Substitutions in a minibinder against MAB_4074c

The starting design was a 94-residue minibinder of three helices, with its second helix lying across the strands of MAB_4074c, a putative lipoprotein from Mycobacteroides abscessus. Every structure and binding effect here is a computed estimate, presumably reasonable but never measured.

Target: CSNDKPAGAAQVSSGSNAEVKVDGKDLAGLDLKSVTCVKQGGNINVASAAINGQQGLGVVMTDEATPKVTSLGLVYDGAALAVSEGMGAKVGSADVKVDGKTYTITGEASGADVKNPMAGMITKPFTIKVSCG

Starting design: MSLEEAIAIVKATPDPEYKMMLYTLWIMMIAYRIQYEIRATLLRALLREAEDDGDEDEARRIRRELRRLRREFMRERRRLMRMFRRVLREYRNQ

The two are predicted to dock like this:
């Protein structure tokens, strides 16, 4: 029976050929082989299984022909950075290009140093490339 | 205090220096919340798969990781919210 799966069930796949750059540099400590895609509820979630709890990646984008990033979180080199639409204020920005199963997400994320957030707001450009499925 | 209440306070704060400090702390809190929610979504999907496969050892591992993730997130949120409230108190006492 071709339709035995429940509607909206999570669809997990490996995030192959993953590349993550922040400020032109590869994200140190990120296990690129742990990058995973979860399609659920009209969204595509891209996540790493963060090493050390300080280095991590998460993206939520709409599962559409032209996806839109609704939220993104990065922990990079002691900084916690975000892109957010609709949490009460717009933070950062991101665009998505799709080629088959490959997503290229580019933009700017804003945040601060985890240990000294009062040193001021930080904004960094980023590029994430991942093939889901 | 919720993150929705916190951003309302940021928007209502007229002093630009204090506003930026509060905003920066709010941004950090949403960055951690985003990472937590996305990682938890992944782990719950993997937990479902482990349970469906009957892999009890993997299911237990994932449940432990979910508990650890939640504890770490709540600790960081509490730390950042205490800093937020301290900055707000300093502004109100100037």
């Amino acid at each position: 029976c071709s339709n035995d799966k429940p509607a909206g069930a999570a669809q997990v796949s490996s995030g192959s050929n993953a590349e993550v750059k922040v400020d032109g540099k590869d994200l140190a400590g990120l296990d690129l082989k742990s990058v995973t895609c979860v399609k659920q509820g009209g969204n595509i979630n891209v996540a790493s299984a963060a090493i050390n709890g300080q280095q991590g990646l998460g993206v939520v984008m709409t599962d559409e022909a032209t996806p839109k990033v609704t939220s993104l979180g990065l922990v990079y080199d002691g900084a916690a950075l975000a892109v957010s639409e609709g949490m009460g204020a717009k933070v950062g920005s991101a665009d998505v290009k799709v080629d088959g199963k490959t997503y290229t997400i580019t933009g700017e994320a804003s945040g601060a140093d985890v240990k000294n957030p009062m040193a001021g707001m930080i904004t960094k450009p980023f590029t994430i490339k991942v093939s889901c499925g | 205090m919720s993150l929705e209440e916190a951003i309302a306070i940021v928007k209502a704060t007229p002093d630009p220096e204090y506003k930026m400090m509060l905003y920066t702390l709010w941004i950090m809190m949403i960055a951690y919340r985003i990472q937590y929610e996305i990682r938890a979504t992944l782990l719950r999907a993997l937990l479902r798969e482990a349970e469906d496969d009957g892999d009890e050892d993997e299911a237990r591992r994932i449940r432990r990781e979910l508990r650890r993730l939640r504890r770490e997130f709540m600790r960081e949120r509490r730390r950042l919210m205490r800093m937020f409230r301290r900055v707000l108190r300093e502004y109100r006492n100037q």

The middle of binder helix 2 covered a patch of small target residues, including Gly56, Gly58, Gly73 and Ala82. Its early turns met the target loops carrying Met87 and Met121, with support from helices 1 and 3. Each mutant was made from, and compared with, the best design so far, called the parent sequence.

Gln35→Met + Ile38→Phe + Leu42→Gln altered residues that had, respectively, hydrogen-bonded to the target's Gly56 backbone, covered its Gly58 to Val60, and touched its Thr36 and Val38. The predicted verdict was reduced binding. Phe38 spread to target Asn45 and Ser71, and Gln42 bonded to target Thr36, but Met35 lost the backbone bond. Covering polar groups with hydrophobic side chains may have been costly.

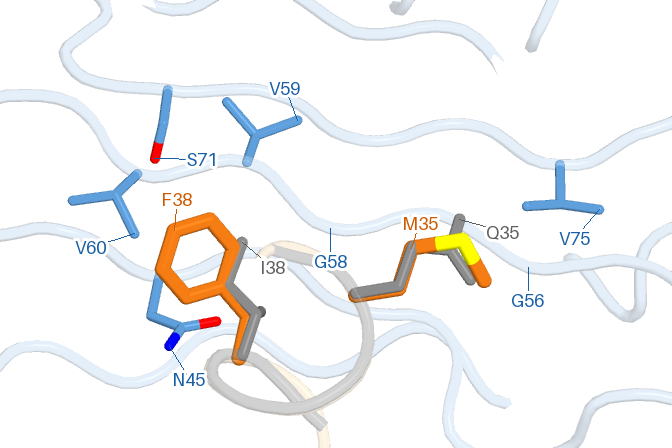
Ile38→Phe and Gln35→Met near target Asn45, Gly56 and Val60, with old side chains gray, new ones orange and target residues blue. Dashes in these pictures mark polar contacts in a single prediction; the text counts only contacts that most of the models share.

Lys11→Gln + Trp26→Tyr + Ile30→Asp came next. Lys11 had bonded to the target's Gly88 backbone, while the other two leaned on its Met87. With these introduced, the computed verdict was improvement, and the mutant became the parent sequence. Gln11 kept the bond, Tyr26 only grazed the loop, and Asp30 gained a hydrogen bond to target Ser84, though no substitution could be credited alone.

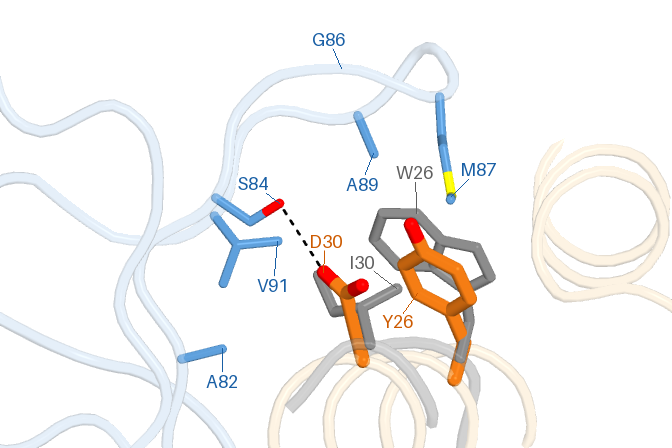
Ile30→Asp and Trp26→Tyr near target Ser84, Met87 and Val91.

Gln35→Asn + Glu65→Met + Phe73→Tyr changed a glutamine now resting on target Gly73 and Val75, a glutamate on target Ile51, and a phenylalanine without a steady partner. Applied to the parent sequence, it was modelled as binding-neutral and was dropped. The shorter Asn35 bonded to the target backbone at Gln54 and Leu57, but contacts lost elsewhere may have offset this.

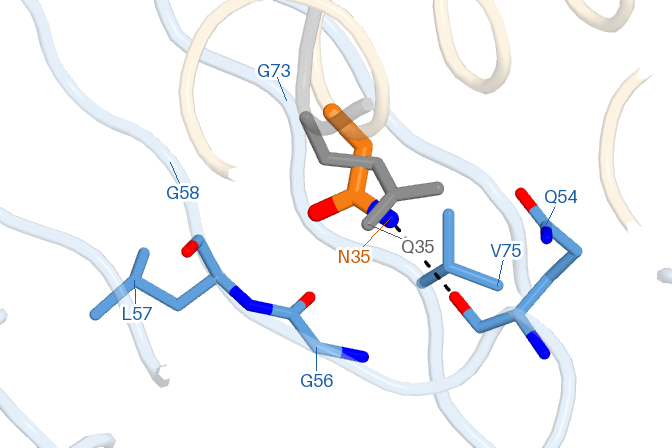
Gln35→Asn near target Gln54, Leu57 and Val75.

Tyr26→Trp + Ala31→Ile + Arg39→Tyr replaced the loosely placed tyrosine, an alanine against target Ala80 to Ala82, and an arginine bonded to the target backbone at Ser48, Ala50 and Gln55. The prediction was greatly impaired binding. Trp26 regained its loop contacts, but Tyr39 traded the arginine's network for a bond to target Leu57. A hydroxyl cannot serve several carbonyls as arginine can, which probably contributed; Ile31 may also have fitted poorly.

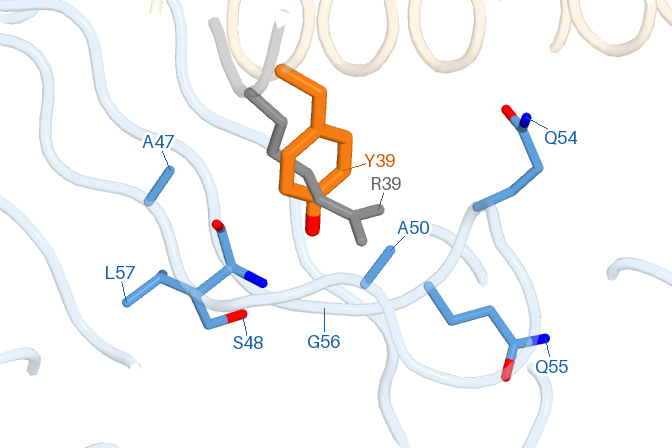
Arg39→Tyr near target Ser48, Ala50, Gln55 and Leu57.

Tyr26→Trp + Gln35→Asn + Ile38→Ser revisited the residues beside target Met87, Val75 and Val59, respectively. The predicted verdict was improved binding, making this the new parent sequence. Trp26 lay against target Met87 and Ala89, Asn35 again bonded to the target backbone, and Ser38 bonded to the target's Asn45 and Val59 backbone. Small polar side chains plausibly suited a surface whose glycines left the main chain accessible.

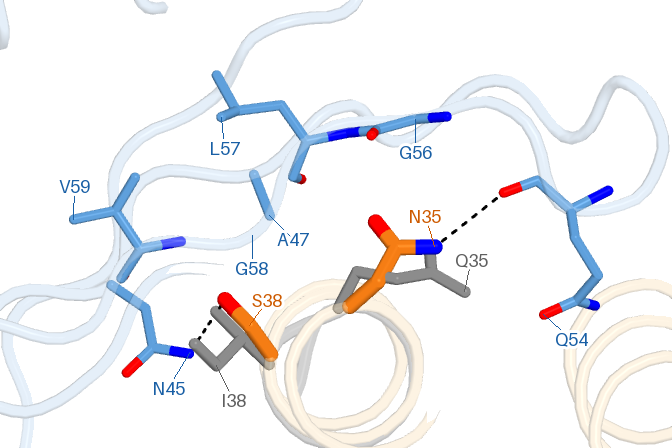
Ile38→Ser and Gln35→Asn near target Asn45, Gln54, Leu57 and Val59.

Thr24→Ile + Glu72→Asp + Phe73→Tyr altered a threonine on target Met121 and two residues near target Gln54. With these introduced, no real change in binding was expected, and the parent sequence stayed. Ile24 added target Pro117 and Gly120, perhaps balancing the loss of steady contact at binder positions 72 and 73.

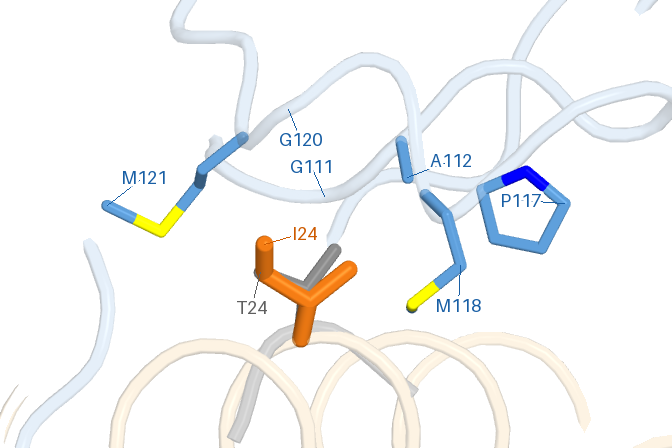
Thr24→Ile near target Pro117, Gly120 and Met121.

Thr24→Ile + Asp30→Leu + Thr41→Ile changed the partners of target Met121, Ser84 and Asn45. The combination was computed to be binding-neutral and was set aside. Both isoleucines kept those neighbors, while Leu30 exchanged the hydrogen bond for nonpolar contact with target Ala82 and Met87, apparently an even trade.

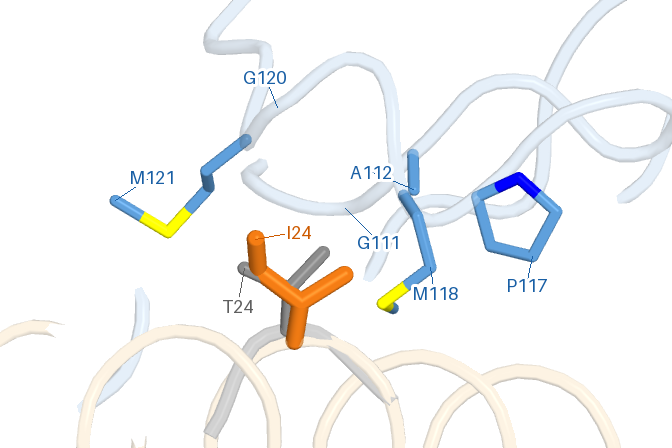
Thr24→Ile near target Met118, Gly120 and Met121.

Thr24→Pro + Asp30→Leu + Ile34→Met altered the same threonine and aspartate, plus an isoleucine over target Ser71 to Gly73. The model returned essentially unaltered binding, so nothing was kept. Pro24 stayed on target Met121, Leu30 reached target Val91, and Met34 shifted toward target Ser84. Proline usually strains a helix, and the contacts did not explain why it was tolerated.

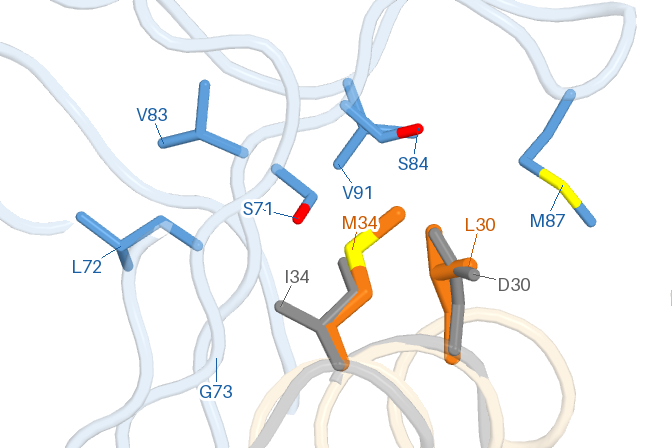
Ile34→Met and Asp30→Leu near target Ser71, Ser84 and Met87.

Trp26→Phe + Arg61→Glu + Glu72→Asp replaced the ring on target Met87 and Ala89, an arginine with no lasting contact, and a glutamate on target Gly53 and Gln54. The predicted verdict was roughly unchanged binding, and the parent sequence stood. Asp72 lost contact, while Phe26 still met target Met87, suggesting that a smaller ring could suffice.

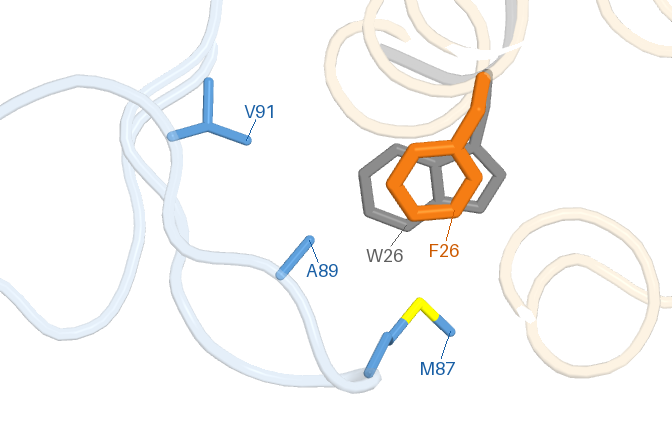
Trp26→Phe near target Met87, Ala89 and Val91.

Glu4→Leu + Ala31→Phe + Phe73→His changed residues beside target Met87, Ala80 to Ala82, and Gln54, respectively. With these in place, binding was expected to stay about level, and they were not retained. Phe31 lay over target Gly73 to Val75, so a flat ring could apparently find room by turning aside.

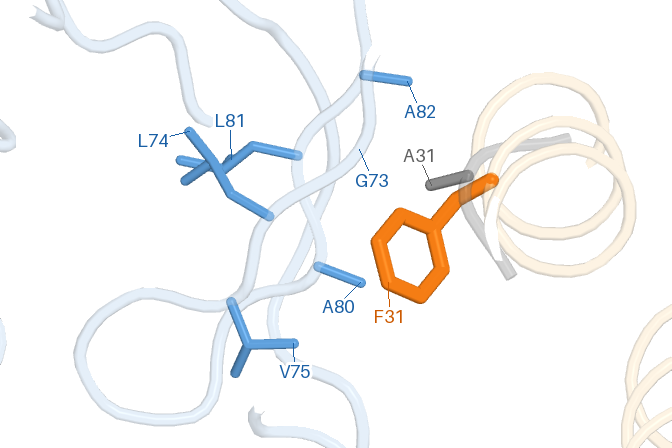
Ala31→Phe near target Gly73, Val75 and Ala80.

Met28→Leu + Glu65→Arg replaced a methionine among target Ala112, Val114 and Pro117, and the glutamate on target Ile51. Applied to the parent sequence, the pair was modelled as neutral and left behind. Leu28 added target Ala80, and both positions kept their partners, which probably explained the tie.

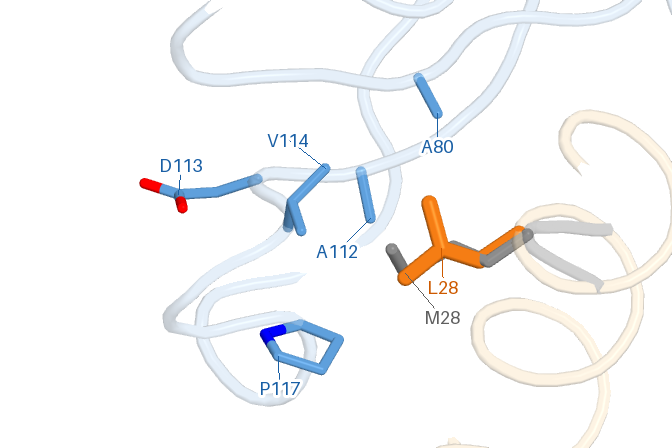
Met28→Leu near target Ala80, Ala112, Val114 and Pro117.

Asp30→Trp + Tyr32→Trp + Ser38→Asn changed the hydrogen-bond partners of target Ser84 and Asn45, and a tyrosine on target Gln54, Val75 and Ala80. The prediction was largely unaltered binding, leaving the parent sequence in place. Trp30 spread along the target's Met87 loop and Asn38 bonded to target Ser71, while Trp32 lost target Ala80. Gains and losses may have cancelled.

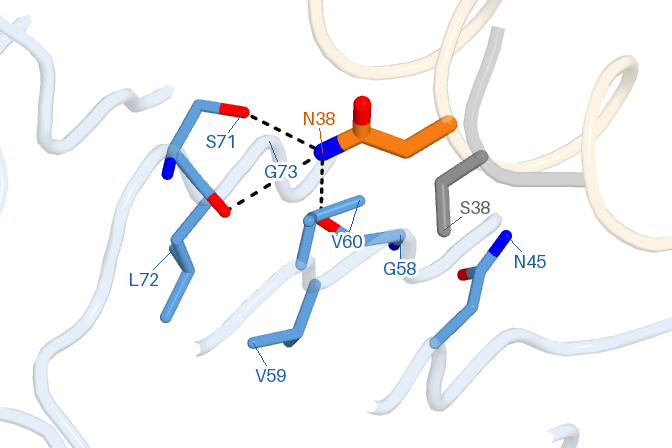
Ser38→Asn near target Asn45, Gly58 and Ser71.

Tyr32→Trp + Leu46→Asp altered that tyrosine again, along with a leucine that had brushed target Val12 and Ala49. The computed verdict was reduced binding. Trp32 again lost target Ala80, Asp46 met target Gln11, and binder Asn35 lost its bond to target Gln54. Since Trp32 had appeared in a neutral mutant, the new charge near nonpolar residues was the likelier, though unproven, cause.

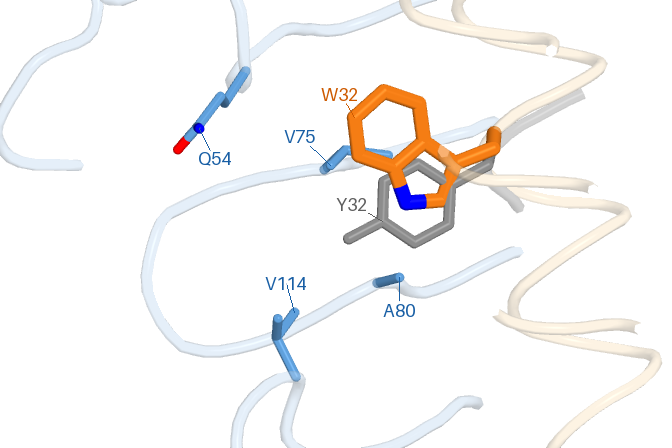
Tyr32→Trp near target Gln54, Val75 and Ala80.

Ala31→Thr + Asn35→Tyr + Arg39→Val replaced the alanine on target Ala80 to Ala82 and two residues bonded to the target backbone. With these introduced, the predicted verdict was impairment. Thr31 kept its neighbors, but neither Tyr35 nor Val39 made the backbone bonds, whose loss probably mattered.

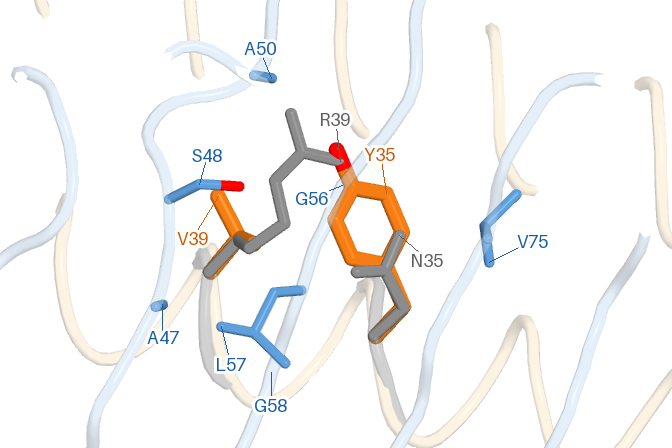
Asn35→Tyr and Arg39→Val near target Ser48, Ala50 and Leu57.

Thr24→Phe + Ala31→Ile + Ser38→Asn changed residues touching target Met121, Ala82 and Asn45, respectively. Applied to the parent sequence, it strongly disfavored binding in the model. The binder shifted, placing Phe24 against target Ala80 and Ala112, and Ile31 on target Gly73. Asn38 had been tolerated before, so crowding by the other two seemed more likely.

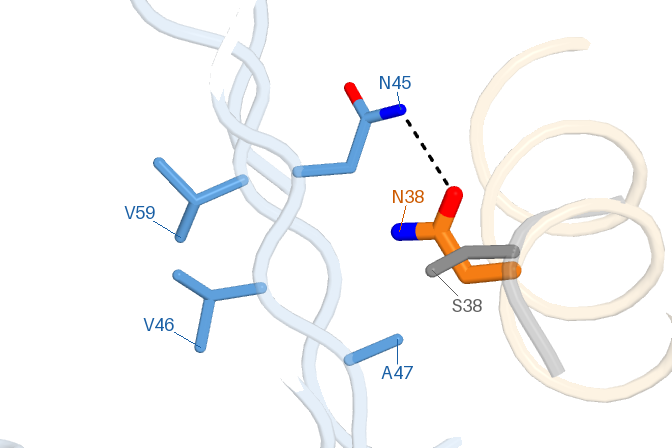
Ser38→Asn near target Asn45 and Ala47, with the old binder laid onto the new pose.

Tyr23→Lys + Met28→Leu + Phe73→Arg replaced a ring on target Met121, the methionine by target Pro117, and a ring skimming target Gln54. The model gave impaired binding. Lys23 scarcely reached target Met121, Leu28 lost target Pro117, and Arg73 found no steady partner. Leu28 had appeared in a neutral mutant, so suspicion fell on exchanging rings for positive charges.

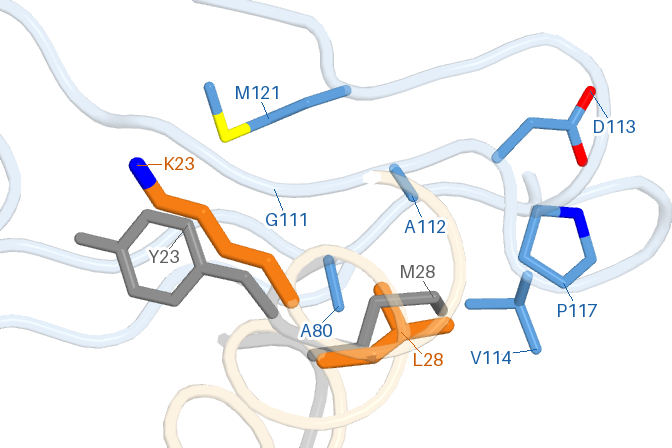
Met28→Leu and Tyr23→Lys near target Val114, Pro117 and Met121.

Glu65→Met + Glu72→Tyr replaced two helix 3 glutamates, one against target Ile51 and the other against target Gly53 and Gln54. The predicted verdict was slightly improved binding, and the pair was kept. Met65 added target Ala50 and Tyr72 added target Ile51, plausibly giving that loop's hydrophobic side chains better cover than carboxylates had.

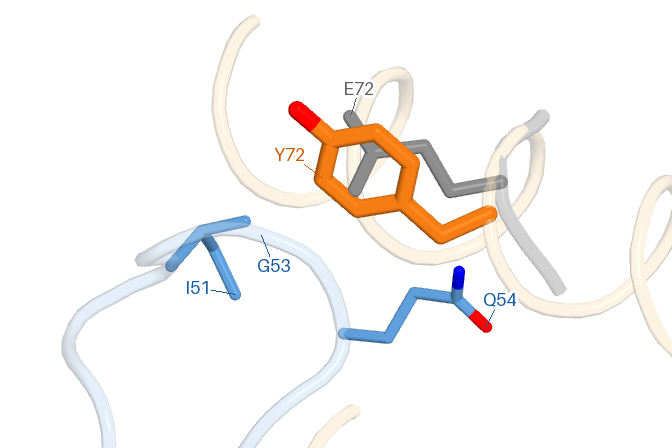
Glu72→Tyr near target Ile51, Gly53 and Gln54.

That mutant was the best overall, with a confidently modelled interface and far better predicted binding than the start. It carried Lys11→Gln + Ile30→Asp + Gln35→Asn + Ile38→Ser + Glu65→Met + Glu72→Tyr.

Final design: MSLEEAIAIVQATPDPEYKMMLYTLWIMMDAYRINYESRATLLRALLREAEDDGDEDEARRIRRMLRRLRRYFMRERRRLMRMFRRVLREYRNQ

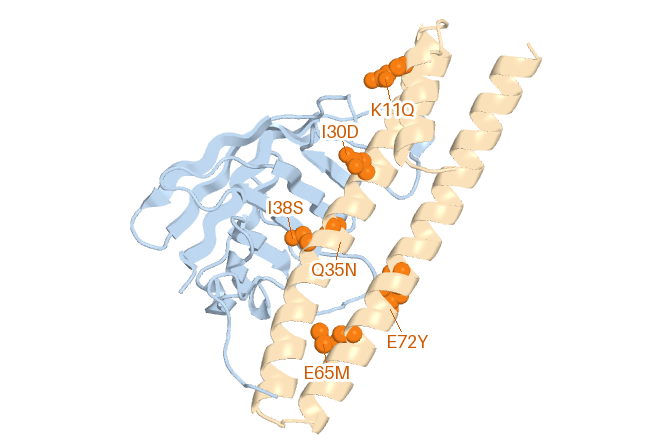
The final complex, with the target pale blue, the binder pale orange and side chains that differ from the start as orange spheres.

The predictions favored a helix that offered hydrogen bonds to the target's exposed backbone, through asparagine at binder position 35, a small polar residue at 38 and arginine at 39. Around these they favored nonpolar cover: a ring at 26 for target Met87, tyrosine at 23 for target Met121, methionine or leucine at 28 for target Val114 and, modestly, Met65 with Tyr72 around target Ile51. Binder position 30 accepted both polar and hydrophobic side chains.

Because substitutions came in groups, the warnings remain inferences. The predictions argued against replacing Arg39, placing large nonpolar or aromatic side chains at 35 or 38, adding a ring at 24, and putting charges at 23 or 46. At position 31, alanine and phenylalanine both fitted, but every mutant with β-branched isoleucine or threonine there was predicted to bind worse.